Mutating a nanobody against a polymerase beta nucleotidyltransferase domain-containing protein

The target is a polymerase beta nucleotidyltransferase domain-containing protein from Candidatus Wolfebacteria, possibly just one domain of it.

Target sequence: MDEALIILFGSRAKGTARESSDFDVAVLKDHPIDYFGSEFGDMLRFMSEKFHMPYDRIDLVDLFDASPLLWHEAATHGKLLQGIEGQFVGFKIRAWKRFMGAQKLYRMRFTHLAEKMKTFT

Starting nanobody, numbered sequentially along the chain: QVQLVESGGGLVQAGGSLRLSCAASGRTFSIKKMGWFRQAPGKERESVAAINWRSGDTHYADSVKGRFTISRDNSKNTVYLQMNSLKPEDTAVYYCAAEAEDGGLRESPRLYWGQGTQVTVSS

Co-folded model of the target and the binder:
Amino acid sequence: MDEALIILFGSRAKGTARESSDFDVAVLKDHPIDYFGSEFGDMLRFMSEKFHMPYDRIDLVDLFDASPLLWHEAATHGKLLQGIEGQFVGFKIRAWKRFMGAQKLYRMRFTHLAEKMKTFT
Amino acid sequence: QVQLVESGGGLVQAGGSLRLSCAASGRTFSIKKMGWFRQAPGKERESVAAINWRSGDTHYADSVKGRFTISRDNSKNTVYLQMNSLKPEDTAVYYCAAEAEDGGLRESPRLYWGQGTQVTVSS
Repeated sequence: MDEALIILFGSRAKGTARESSDFDVAVLKDHPIDYFGSEFGDMLRFMSEKFHMPYDRIDLVDLFDASPLLWHEAATHGKLLQGIEGQFVGFKIRAWKRFMGAQKLYRMRFTHLAEKMKTFT
Repeated sequence: QVQLVESGGGLVQAGGSLRLSCAASGRTFSIKKMGWFRQAPGKERESVAAINWRSGDTHYADSVKGRFTISRDNSKNTVYLQMNSLKPEDTAVYYCAAEAEDGGLRESPRLYWGQGTQVTVSS
């Protein structure tokens, strides 16, 4: 697992979790995870054993093709559980850049809609 | 967002057959892959069978090849698992799972789970 970033995020990472809360775990590898293959089960087992998370309460998400918003959530309050620290810093920088780009696009679409609405006066 | 509802579980004698169904519903979603997992008491949840939604390509665990058949009805967002020649070792809670992209703010594929249906194979 040294080639992967494994990041705890969500309520457990923020310190707002209840006892019943799932463990939101984001994974970034050099390939997408096949959720229906053995890799998914192997990763859950690894996390359960190494980090003492209940197997059936791990909510694992693949970051490989994930949206800027999901990257932002994992980066903002995420805690690195496993992986190279320099790669995690790089991930956070890329997540911020992707998030800013997405906000710029969203703002441009909102501005265009607002200008269109003005034509109905 | 995506809701999965399984049906068709129950008690059956060894050598018997069951057919599981799972319907996906919800607001604006796109299915990439659907399939079945199972979990026996004290064991880890394992993949049983999966089907690629567009291509129809299927995959099976070695333990069920030749006995189980996965199929889909794209128009009903429903996946089926035909289980033949059932063995006591097939006893488990069977979970439907879908890799799907919802139209929400995230817009990322993720895995959704059903509530599970019990299959019990008596010897």

All structures and binding effects here are computed, and none has been measured.

1. Predicted affinity after L105->P, in CDR3, stands level with that of the starting design. Leucine rests against the target's L69, while proline only grazes L69 and S67. That hydrophobic contact apparently counts for little at this stage. The starting design remains the incumbent, meaning the best design so far.

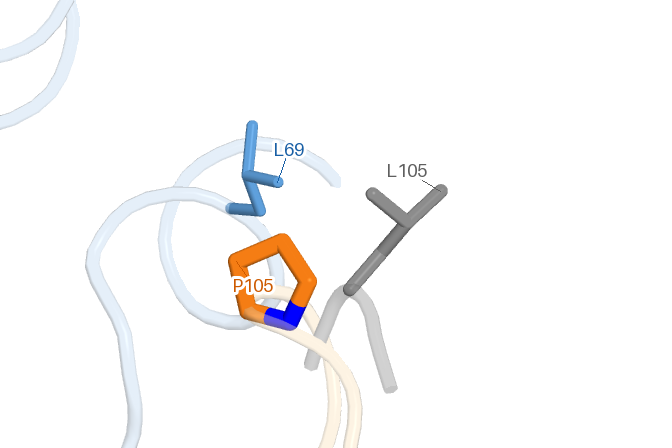
L105->P beside the target's L69, with the old side chain in gray, the new one in orange and the target in blue. Here and below, any dashes link polar atoms that lie close in one sampled model; the text counts only contacts that most of the models share.

2. By the model's reckoning, the E107->G variant is about as good a binder as the incumbent. Neither residue makes a lasting contact with the target from this CDR3 position, so the glutamate seems dispensable. Framework S47 gains some packing against the target's F36, but the mutation is not kept.

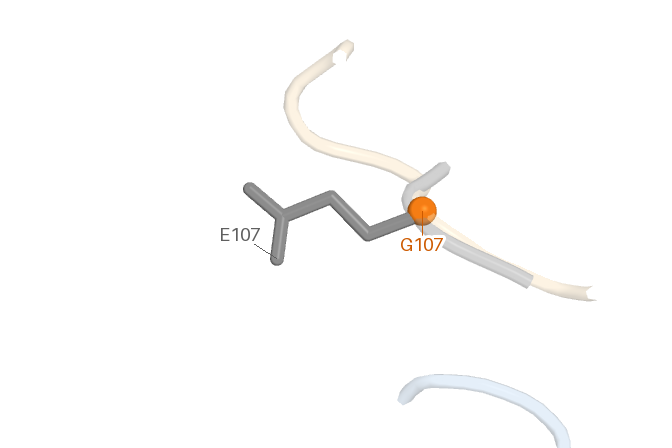
E107->G, with no target residue near enough to be drawn.

3. For A98->P, the model predicts impaired binding. The alanine, at the base of CDR3, just brushes the target's F36, and with proline the complex cannot be placed reliably. Proline restricts the backbone and has no amide hydrogen, so it may distort the start of the loop.

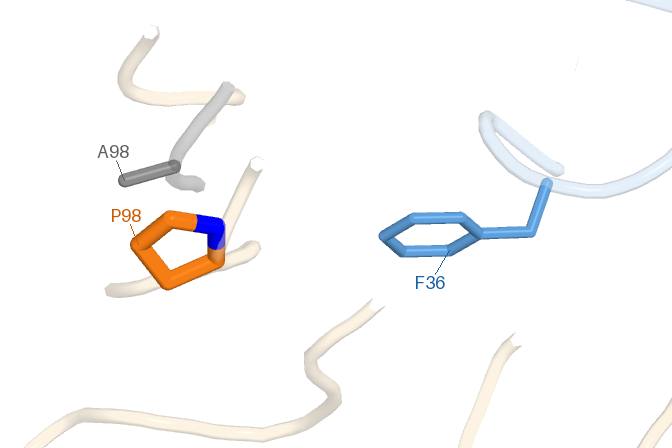
A98->P next to the target's F36.

4. The K33->F/A50->F variant is expected to bind far less tightly than the incumbent. K33 in CDR1 forms a salt bridge with the target's D34, and both it and A50 in CDR2 lie against the target's F36. The variant has no dependable binding geometry. Two new rings probably crowd F36, and phenylalanine cannot pair with D34, but the two mutations' effects can't be separated.

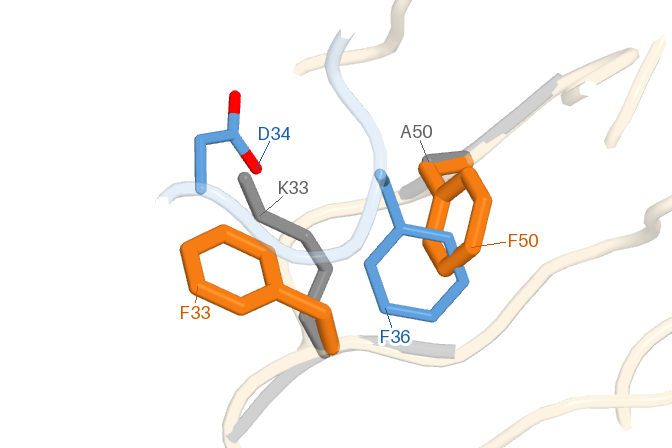
K33->F/A50->F laid onto the earlier design's pose, with the target's D34 and F36.

5. Computed affinity after E101->K/P109->T stands above the incumbent's. Neither original CDR3 residue holds a stable contact. K101 now makes a salt bridge with the target's D65 and a hydrogen bond to its backbone, while T109 hydrogen bonds to D65 and, through its backbone, to the target's Y35. The binder's K32 also pairs with D65, and the loop's bonds to the target's S67 rearrange. Offering this aspartate a positive charge and a hydroxyl plausibly helps, though neither mutation can claim the gain alone. Both are carried forward.

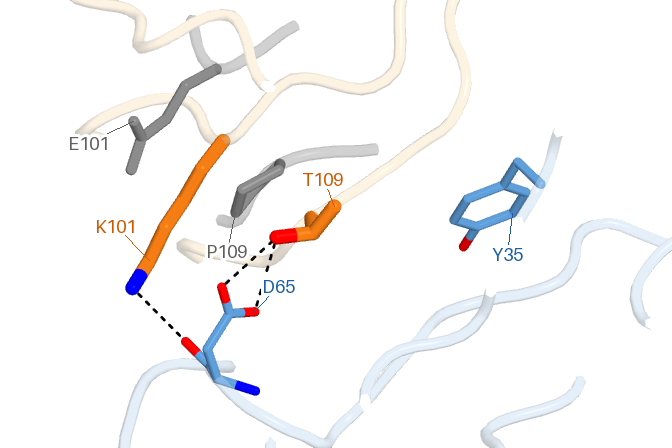
E101->K/P109->T with the target's Y35 and D65.

6. The model rates E107->L a weaker binder than the new incumbent. E107 now uses its backbone for two hydrogen bonds with the target's S67, and leucine merely leans on that serine. The binder's R106 picks up a bond to S67 and shifts from the target's L69 to L70, but that evidently doesn't make up for the lost pair.

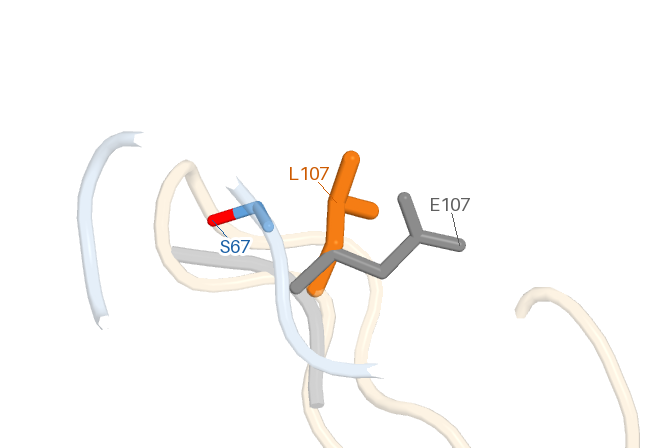
E107->L beside the target's S67.

7. The prediction for G103->S is essentially unaltered binding. The backbone of this CDR3 glycine hydrogen bonds to the target's R109, whereas serine makes no persistent contact. The bond looks peripheral, and the incumbent stays.

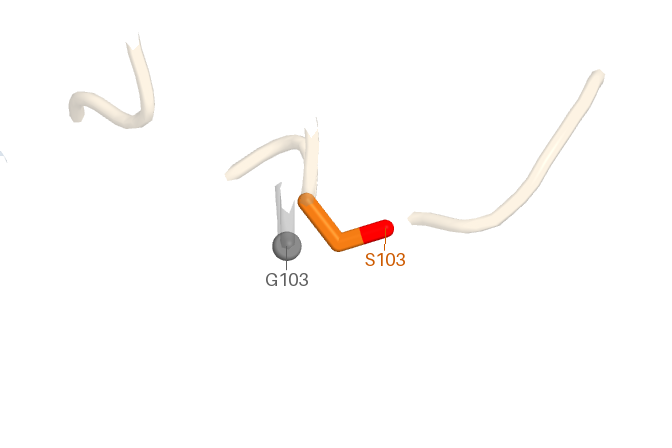
G103->S, with no target residue within drawing range.

8. With G35->A/L111->I, the nanobody is predicted to bind much less tightly. G35 in CDR1 lightly touches the target's F36, and alanine does not keep that contact. L111 in CDR3 nestles against the target's Y35, F36 and F40, but isoleucine reaches only Y35 and F40. The binder also loses K33's salt bridge to D34 and S47's hydrogen bond to the F36 backbone. This suggests F36 has been unseated, by either mutation or both.

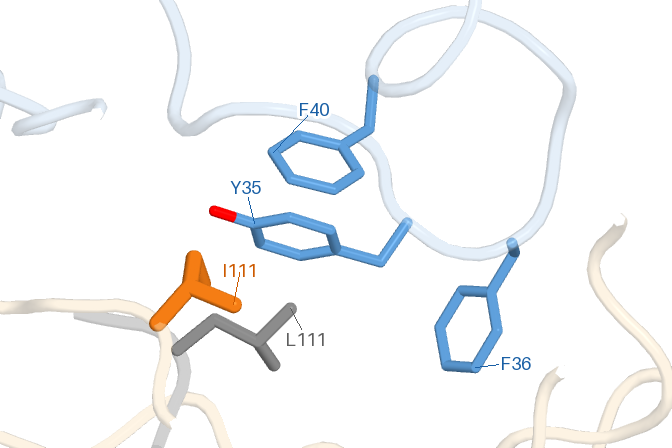
The L111->I mutation with the target's Y35, F36 and F40.

9. Modelled affinity after L105->N falls below the incumbent's. In the current pose, leucine lies against the target's Y106 and R109. Asparagine keeps the backbone hydrogen bond to the target's S67 but gives up that packing, probably because a short polar amide is a poor match for a ring and the aliphatic stem of an arginine.

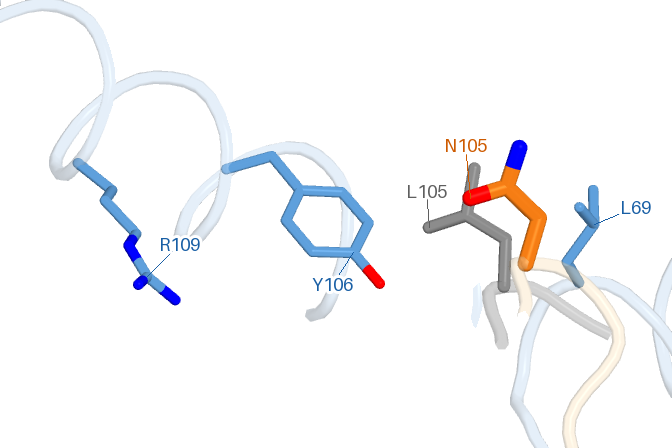
L105->N with the target's L69, Y106 and R109.

10. As the model has it, L105->F is a weaker binder than the incumbent. The backbone bond to S67 survives, but the ring settles against the target's L69 instead of Y106 and R109. The binder's K101 loses its salt bridge to D65, and E107 loses a bond to S67. Hydrophobicity alone seems insufficient here, and the larger side chain may nudge the loop aside.

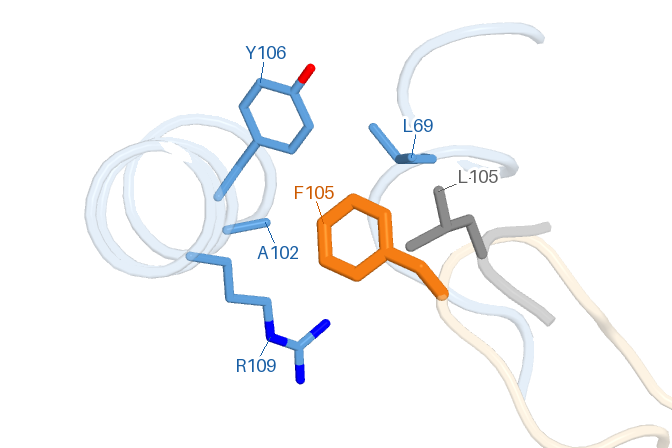
L105->F with the target's L69, A102, Y106 and R109.

11. For the binder's R106->Y, predicted binding is about unchanged. This CDR3 arginine contacts the target's L69 and forms a salt bridge with E73, while tyrosine covers L69 and L70. Extra hydrophobic contact may offset the missing charge pair. Arginine is retained.

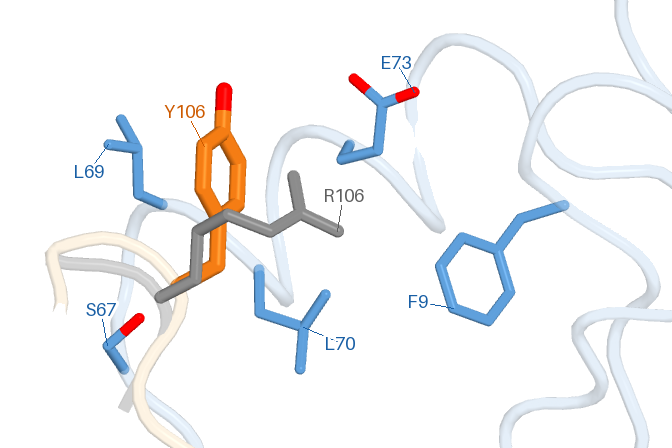
The binder's R106->Y with the target's F9, S67, L69, L70 and E73.

12. The G35->V variant is expected to bind far more weakly than the incumbent. Glycine sits at the edge of the target's F36, and with valine no reliable complex emerges. This time position 35 changes alone. The likely reading is that having no side chain leaves room for the F36 ring, which also fits the loss in variant 8.

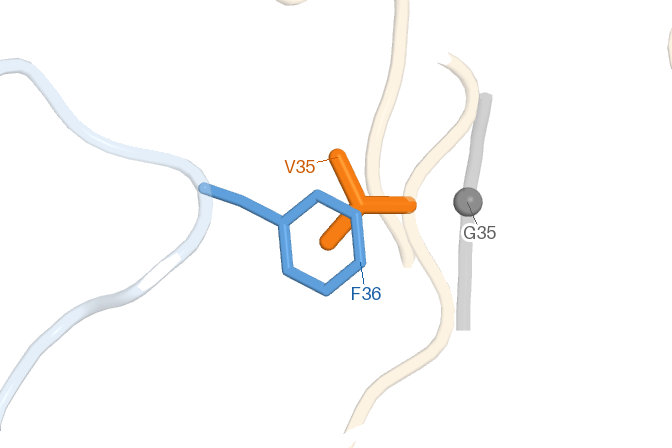
G35->V laid onto the earlier design's pose, beside the target's F36.

13. Predicted affinity after S108->A rises above the incumbent's. Both residues sit against the target's A66, so the contacts don't explain the gain. Serine's starting hydrogen bonds with S67 are no longer seen in the incumbent, and a methyl group may suit this spot better than an unpaired hydroxyl. The mutation is kept.

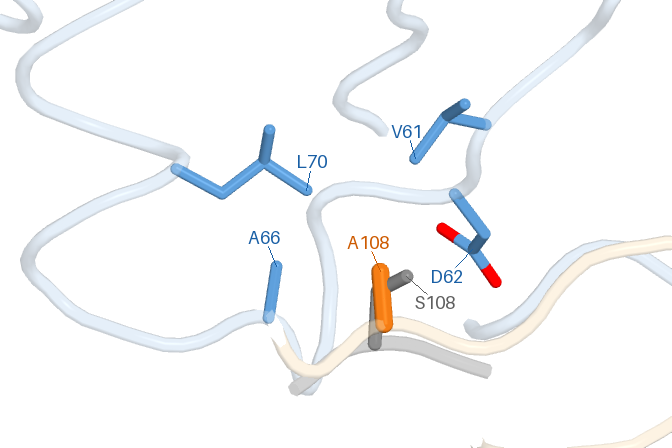
S108->A with the target's V61, D62, A66 and L70.

14. By the model's estimate, E107->G on this background is a stronger binder than the incumbent. Glycine keeps both backbone hydrogen bonds with the target's S67. The binder's R110 gains a salt bridge with D59, while K101 loses its own with D65. The same mutation was neutral in variant 2, before this position engaged S67, so glycine's flexibility may pay off only once the backbone is bonded there. It joins the incumbent.

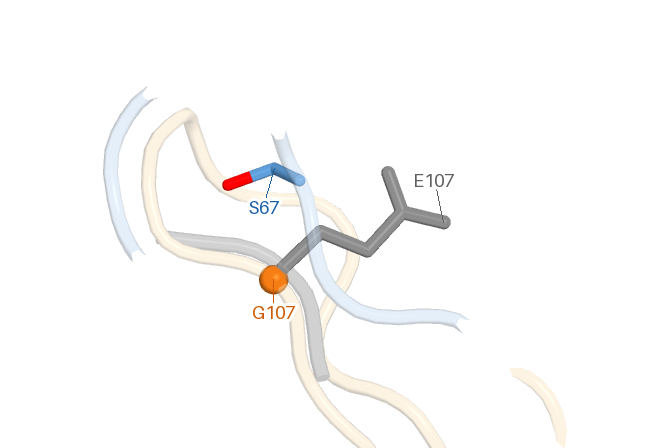
E107->G beside the target's S67.

15. The model returns impaired binding for L111->F. Phenylalanine meets the same target residues as leucine, Y35, F36 and F40, but the binder's neighboring R110 loses its salt bridge to D59. The extra bulk may shift this end of CDR3 without adding useful contact.

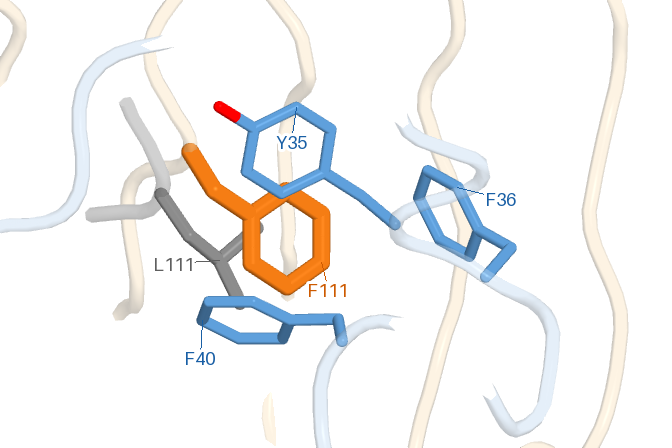
L111->F with the target's Y35, F36 and F40.

16. The T109->E variant is predicted to bind far less tightly than the incumbent. Threonine hydrogen bonds to the target's D65 and, through its backbone, to Y35 and D62. Glutamate keeps only the Y35 bond, and the binder's K32 and K101 lose contacts with D65 as well. A carboxylate placed near two aspartates is probably repelled, disturbing the whole network.

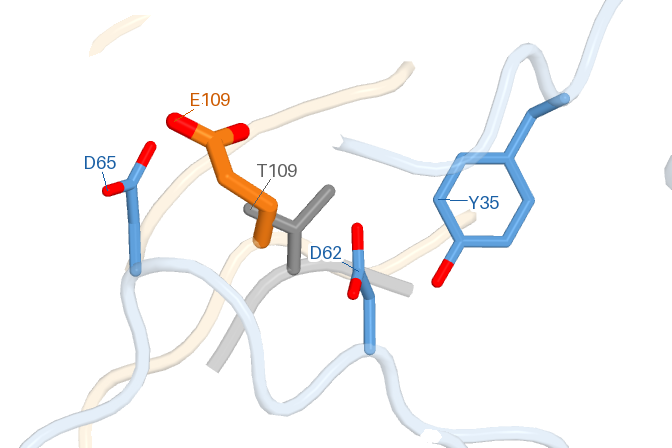
T109->E with the target's Y35, D62 and D65.

17. Computed affinity after K33->R/G107->T sits below the incumbent's. Arginine preserves the D34 salt bridge and the F36 contact, and threonine preserves both bonds to the target's S67. The binder's E99 even ends its like-charge approach to D34. The contacts don't account for the drop, and it can't be assigned to either mutation.

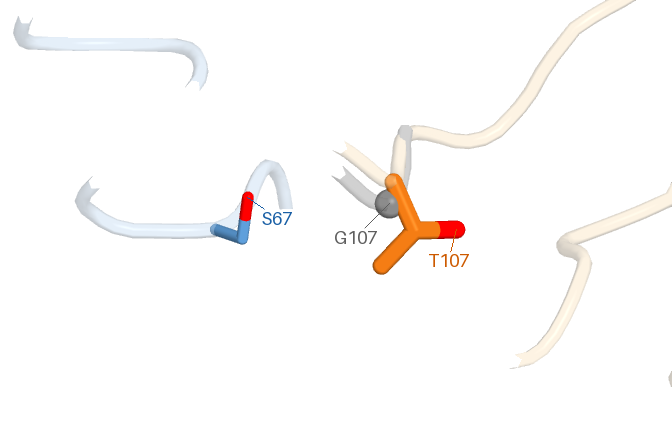
The G107->T mutation beside the target's S67.

The best design overall is variant 14, carrying E101->K/E107->G/S108->A/P109->T. It has a confidently modelled interface and is predicted to bind far better than the starting nanobody.

Final sequence: QVQLVESGGGLVQAGGSLRLSCAASGRTFSIKKMGWFRQAPGKERESVAAINWRSGDTHYADSVKGRFTISRDNSKNTVYLQMNSLKPEDTAVYYCAAEAKDGGLRGATRLYWGQGTQVTVSS

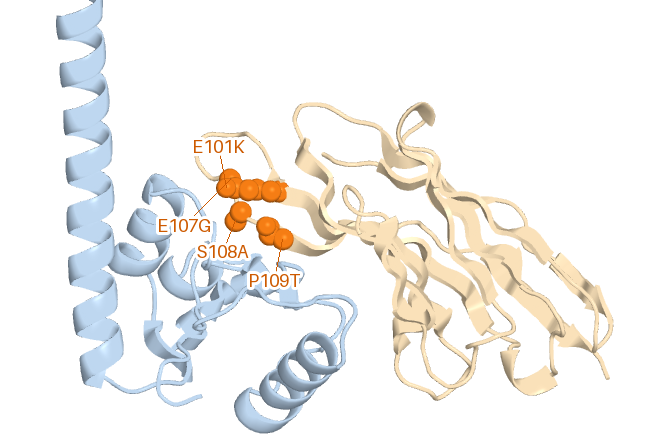
The final complex, with the target in pale blue, the binder in pale orange and the side chains that differ from the start as orange spheres.

So what does this target want? The predictions favor a snug fit around its aromatic residues Y35, F36 and F40. The binder's K33, F37, S47, A50 and A97 surround F36, W113 meets F40, and L111 touches all three. Keep glycine at 35 and leucine at 111. Added bulk around F36 and proline at 98 both fare poorly.

They also favor positive charges and hydrogen bond donors facing the target's acidic residues: K33 for D34, R110 for D59, and K32, K101 and T109 around D65. Avoid glutamate at binder position 109 in particular.

Along the target's A66 and S67, the predictions prefer small residues, with alanine at 108 and glycine at 107, whose backbone does the bonding. Once that loop is engaged, leucine at 105 does better than asparagine or phenylalanine. There is more latitude at binder position 106, where arginine and tyrosine both serve against the target's L69, and at 103, which accepts glycine or serine.